# A nanobody interface with staphylococcal VraC

The target was VraC, a protein from Staphylococcus. Its site was largely helical, bordered by strands and loops, and offered both hydrophobic and polar side chains.

Target sequence: MRPSYNENIFKTIQFIEADVRAYCALFQQQYTGKVPVLMCAQLWPNFDLFSQFLNDKIILTETRVAKNKELIVDQSYHAHLTCISQRQIKNITKYQFCLQLTIQGEVCVEIEQTFIKEGGSGAV

Starting nanobody: QLQLVESGGGLVQAGGSMRLSCAASGTIAENVVGWHRQAPGKQRELVANIVFSQTTYDDSVKGRFTISRDNTKNTVYLQMNSLKVEDTAVYYCAAYHGRRVKPDYWGQGTQVTVSS

All structures and binding effects were computed rather than measured, and may be mistaken. Numbering runs sequentially along each chain and follows no antibody scheme. Each variant was compared with the parent sequence, the best design up to that point.

## Loops around the target's helices

The first variant changed E to R at position 30 in CDR1 and R to K at position 99 in CDR3, where the original residues touched target L26 and A41, respectively. Predicted affinity fell. No reliable pose emerged to show which substitution mattered.

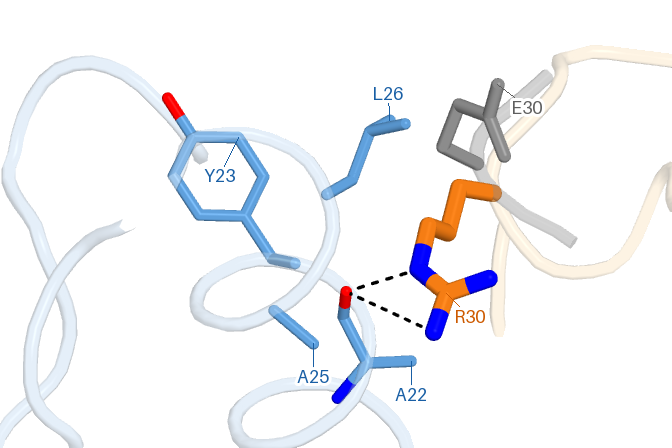
E to R at position 30 near target Y23 and L26, with the old side chain gray, the new one orange and target residues blue. These views use one predicted model apiece and draw its polar contacts as dashes; the text follows the consensus of the predictions, so the two can differ.

Next, E to G at position 30 removed the side chain against target L26, while N to K at position 49 replaced a CDR2 residue hydrogen-bonded to the backbone of target P45. The calculation disfavored the pair and left its placement uncertain. Lysine may have been too long to keep that bond.

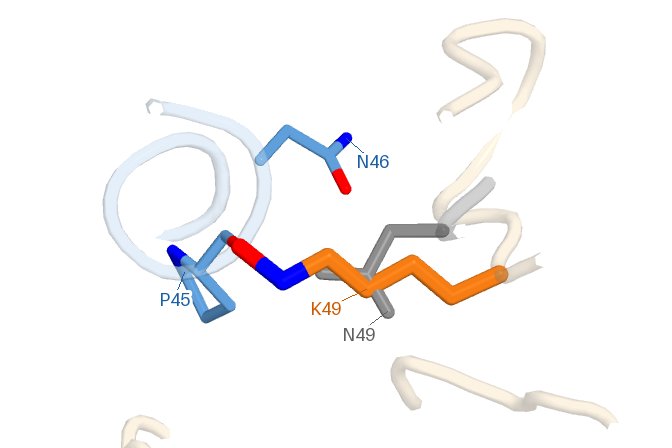
N to K at position 49 beside target P45 and N46.

G to F at position 98 altered a CDR3 residue that only grazed target Q42. This variant came out behind in the prediction. No dependable structure explained why, though the loop may have needed glycine's small size or flexibility.

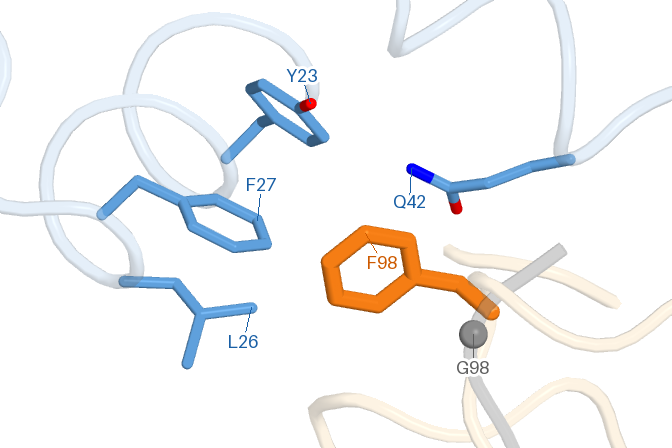
G to F at position 98 with target Y23, L26, F27 and Q42.

R to K at position 99 was then made alone, at the contact with target A41. Predicted affinity decreased, and the pose was unresolved. Since both residues are cationic, positive charge alone apparently did not account for arginine's contribution.

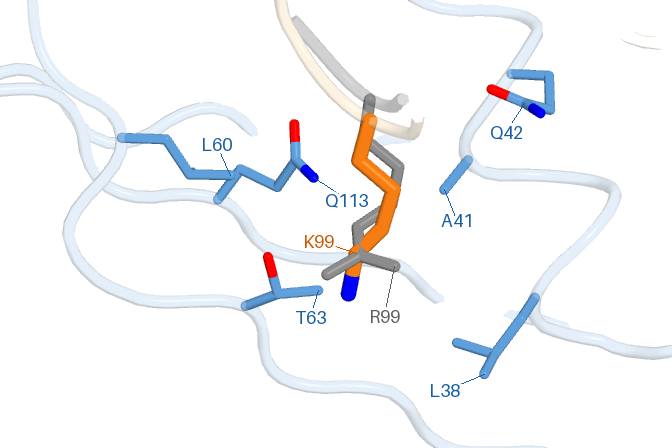
R to K at position 99 among target A41, L60, T63 and Q113.

S to D at position 53 replaced a CDR2 serine that lay against target I16 and hydrogen-bonded to target D19 through both backbone and side chain. The result was a poorer predicted binder. Its contacts were uncertain, but repulsion between neighboring carboxylates was a plausible cause.

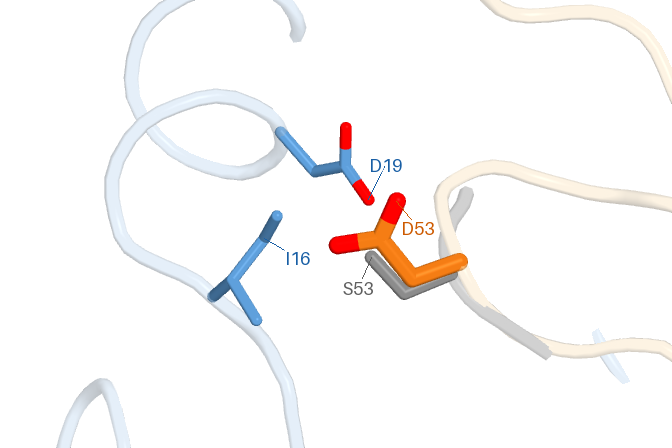
S to D at position 53, overlaid on the parent pose beside target I16 and D19.

Another variant combined E to G at position 30 with R to L at position 99, changing the residues on target L26 and A41. Predicted affinity rose, and this became the parent sequence. The backbone of binder G30 hydrogen-bonded to target Q42, while L99 kept the packing against target A41. Glycine may have let CDR1 settle closer, although neither substitution was tested alone.

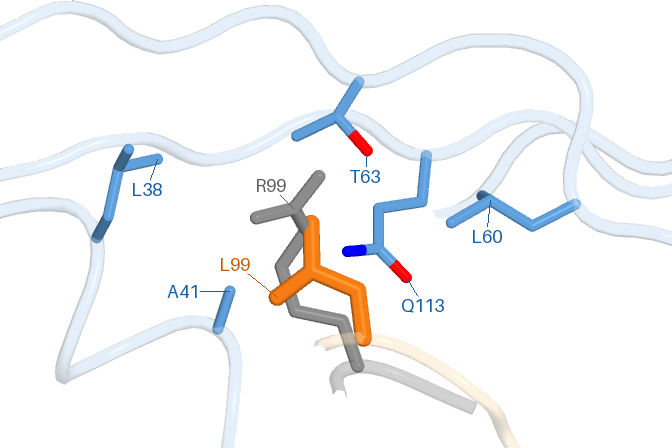
R to L at position 99 among target A41, L60 and T63.

## CDR2 and the surface from target D19 to N46

N to W at position 49 accompanied K to H at position 102. The asparagine had bonded to the backbone of target P45; the lysine had bonded to that of target D56 and leaned on target I58. Predicted affinity fell steeply, with no trustworthy pose. Either backbone bond could have been lost.

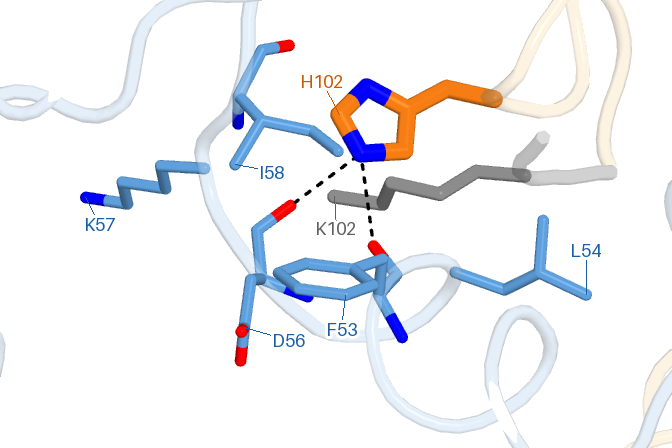
K to H at position 102 near target F53, L54, D56 and I58.

N to W at position 49 was also paired with S to L at position 53, replacing the partner of target P45 and a serine that now just brushed target D19. This variant was strongly disfavored by the calculation and could not be placed reliably. The shared tryptophan suggested crowding at position 49, without proving it.

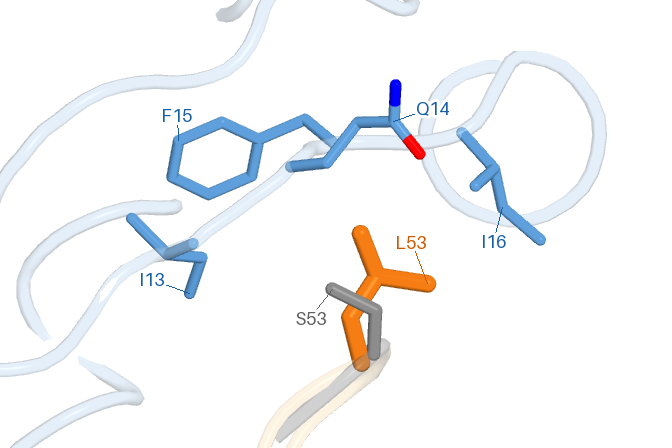
S to L at position 53, overlaid on the parent pose near target Q14 and I16.

S to A at position 53 and Q to G at position 54 trimmed the serine near target D19 and a glutamine that touched target L43 and bonded through its backbone to target N46. The pair came out far behind in the prediction. Its contacts remained unknown; lost polar groups or a looser CDR2 turn might have been responsible.

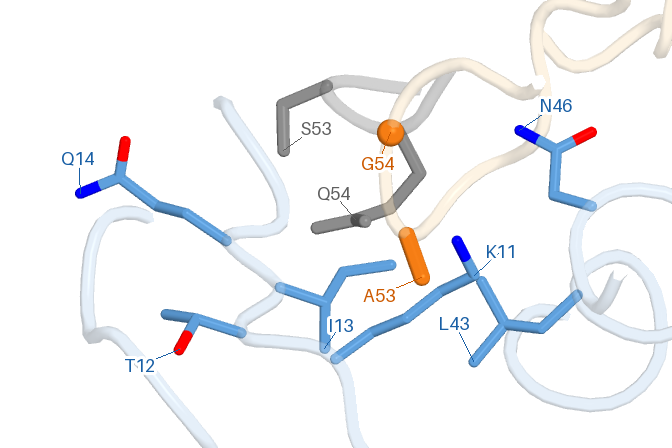
S to A at position 53 and Q to G at position 54, overlaid on the parent pose near target Q14, L43 and N46.

G to E at position 30 came with Y to M at position 96, where the parent bonded to target Q42 and rested on target P45, respectively. Predicted affinity decreased. Both new residues kept those interactions, so the contacts did not explain the result.

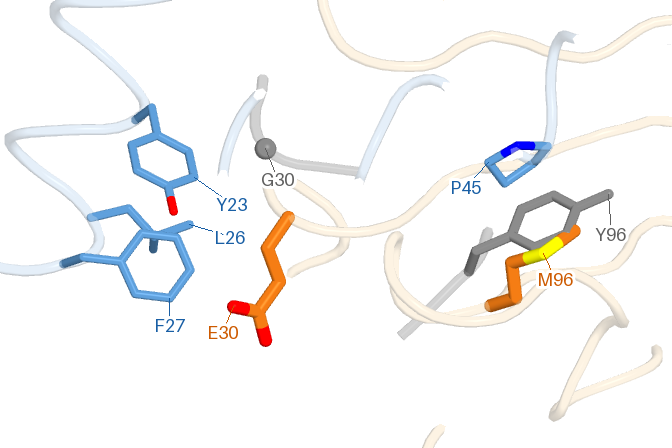
G to E at position 30 and Y to M at position 96 with target L26, F27 and P45.

F to V at position 52 removed a ring lying against target D19, M39 and Q42, while L to V at position 99 shortened the side chain on target A41. This was a much poorer predicted binder, without a settled pose. Valine possibly could not span the surface that phenylalanine had covered, though both substitutions reduced reach.

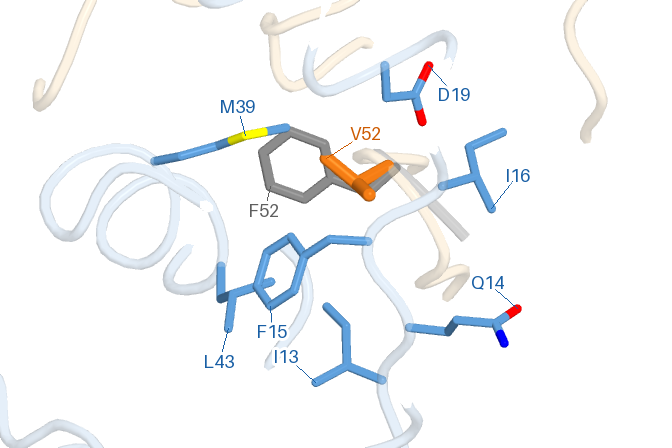
F to V at position 52, overlaid on the parent pose near target I16, D19 and M39.

## CDR3 and the target's strands

L to R at position 99, beside target A41, was combined with K to I at position 102, where lysine touched target I58 and bonded to the backbone of target D56. The variant came out ahead in the prediction, and both substitutions were carried forward. Binder R99 contacted target A41 and T63, and its backbone bonded to target Q113. Binder I102 nestled against target F53, L54 and I58, and neighboring P103 gained contact with target L54. Covering this hydrophobic patch may have outweighed the lost hydrogen bond, although arginine could also have contributed.

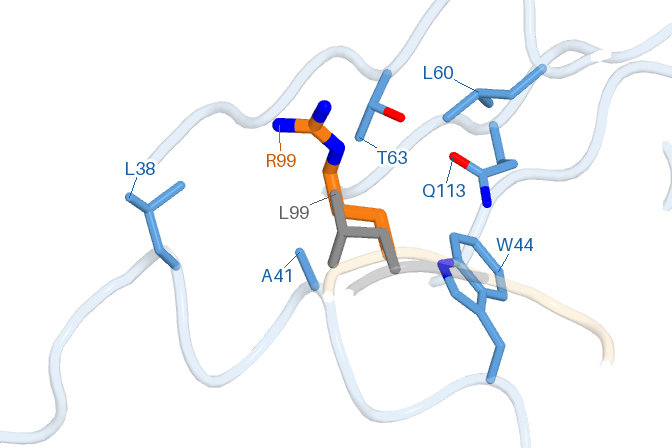
L to R at position 99 among target A41, T63 and Q113.

## Contacts around target Q42 and P45

G to A at position 30 and F to L at position 52 changed a glycine that now skimmed target L26 and Q42 and the ring on target D19, M39 and Q42. Predicted affinity fell sharply, and no pose was convincing. As with valine, an aliphatic side chain may have replaced the ring poorly, but alanine's effect could not be separated.

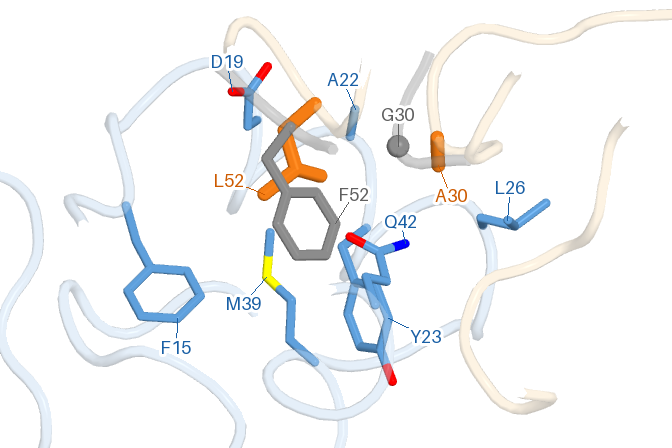
F to L at position 52 and G to A at position 30 with target D19, L26, M39 and Q42.

N to M at position 31, which had lacked a stable target contact, was joined by N to M at position 49, the hydrogen-bond partner of target P45. The calculation strongly disfavored them. The methionines met target L26 and P45, respectively; binder V32 reached target Q42, and binder H97 reached target F27 and Q42. However, the bond to P45 disappeared, as did the packing of binder R99 on target A41 and T63 and of binder P103 on target L54. The new contacts apparently did not repay these losses.

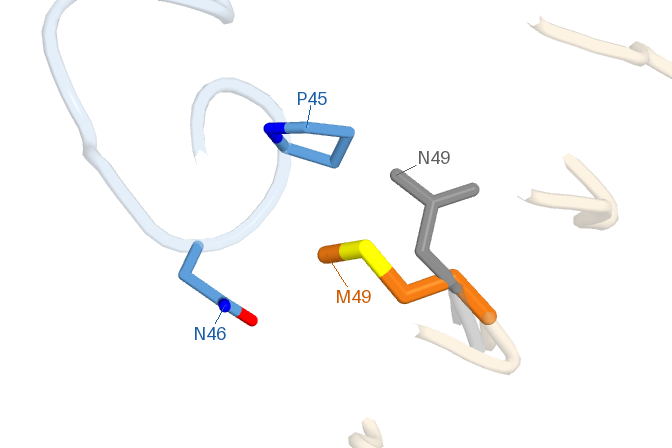
N to M at position 49 beside target P45 and N46.

V to L at position 51 lengthened a side chain resting on target P45 and N46. Predicted affinity increased, and leucine entered the parent sequence. It lay against target Q42, while binder Q54 and T56 gained hydrogen bonds to target D19 and N46, respectively. The longer side chain probably reseated CDR2 so that its polar neighbors aligned better.

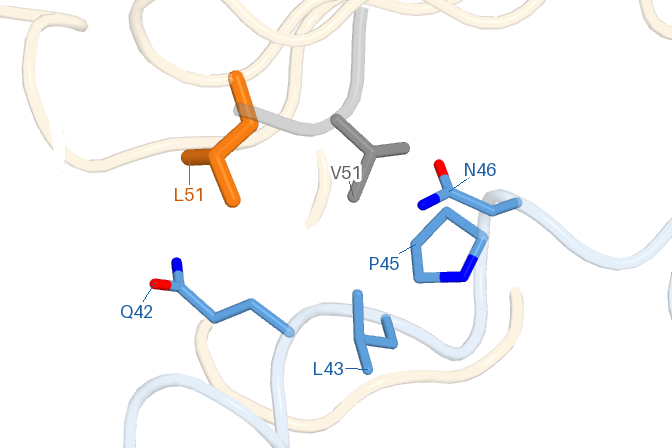
V to L at position 51 with target Q42, P45 and N46.

G to W at position 30 and L to Q at position 51 replaced two partners of target Q42, one bonding through its backbone and one packing. The variant came out far behind in the prediction and adopted a different pose. Binder W30 lay among target W44, F50, I58, Q113 and F115, bonding to Q113. Binder Q51 touched target Y23, F27 and L38, bonding to Y23 and the L38 backbone. Tryptophan thus occupied surface that CDR3 had used, suggesting that a better overall arrangement had been lost.

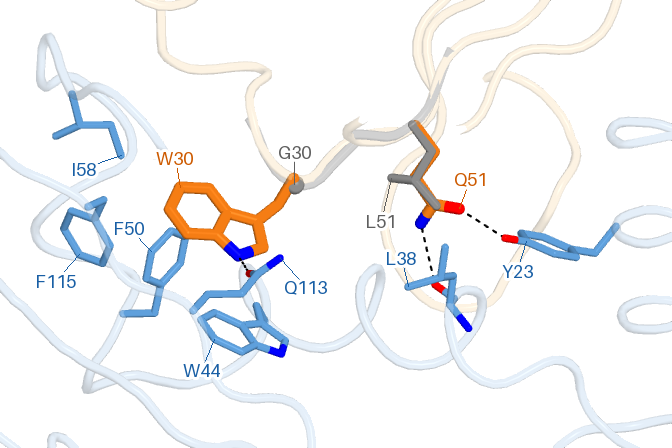
G to W at position 30 and L to Q at position 51 near target Y23, L38, W44 and F115, with the parent overlaid on the new pose.

## The flanks of CDR3

Y to F at position 96 removed a hydroxyl from the ring on target P45, and I to K at position 102 replaced the contact with target F53, L54 and I58. Predicted affinity decreased greatly. Binder F96 stayed on target P45, while K102 bonded to the target D56 backbone and packed only against I58. Binder Q54 lost its bond to target D19, although binder D58 also escaped the like charge of target D48. Uncovering the hydrophobic patch seemed the likeliest cause, but a role for the hydroxyl remained possible.

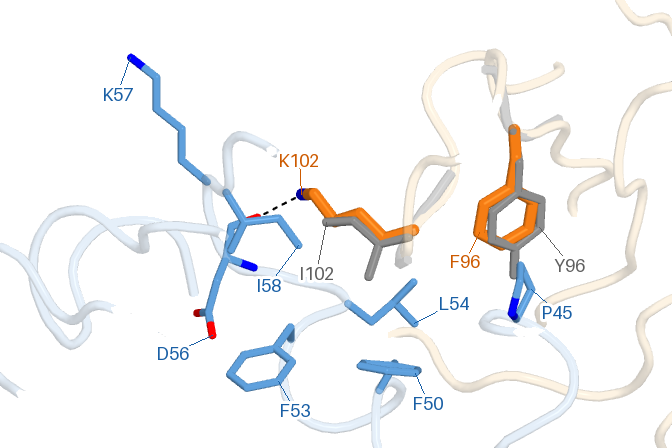
I to K at position 102 and Y to F at position 96 with target P45, F53, L54 and I58.

## The whole interface

The best design carried E to G at position 30, V to L at position 51 and K to I at position 102. It came out far ahead of the start in the prediction, with moderate confidence in its modelled interface.

Final sequence: QLQLVESGGGLVQAGGSMRLSCAASGTIAGNVVGWHRQAPGKQRELVANILFSQTTYDDSVKGRFTISRDNTKNTVYLQMNSLKVEDTAVYYCAAYHGRRVIPDYWGQGTQVTVSS

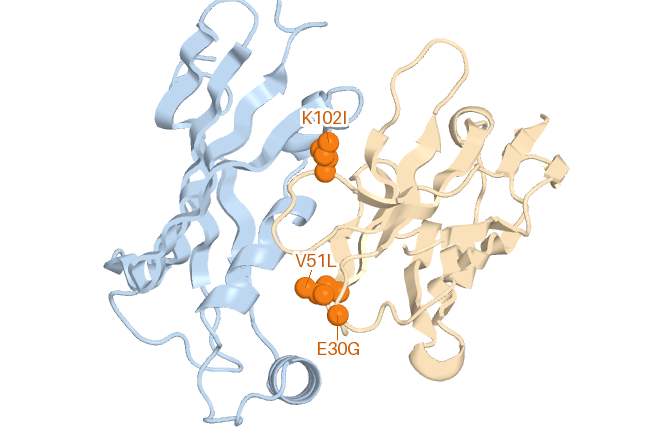
The final complex, with VraC pale blue, the nanobody pale orange and side chains that differ from the start as orange spheres.

In CDR3, the predictions favored hydrophobic coverage: binder I102 on target F53, L54 and I58, alongside the unvaried V101 on target W44, F50 and F115. Arginine at position 99 reached target A41, L60 and T63 and was preferred to lysine, while binder Y96 covered target P45.

In CDR2, they favored leucine at position 51 against target Q42, an aromatic ring at position 52 across target D19, A22, Y23 and M39, and compact hydrogen-bonding residues at positions 49 and 53 for the target P45 backbone and D19. In CDR1, glycine at position 30 suited the approach to target Q42.

The calculations argued most directly against aspartate at position 53, phenylalanine at 98 and lysine at 99. From paired substitutions only, they also disfavored larger residues at 30 and 49, loss of the ring at 52, and polar replacements for isoleucine at 102.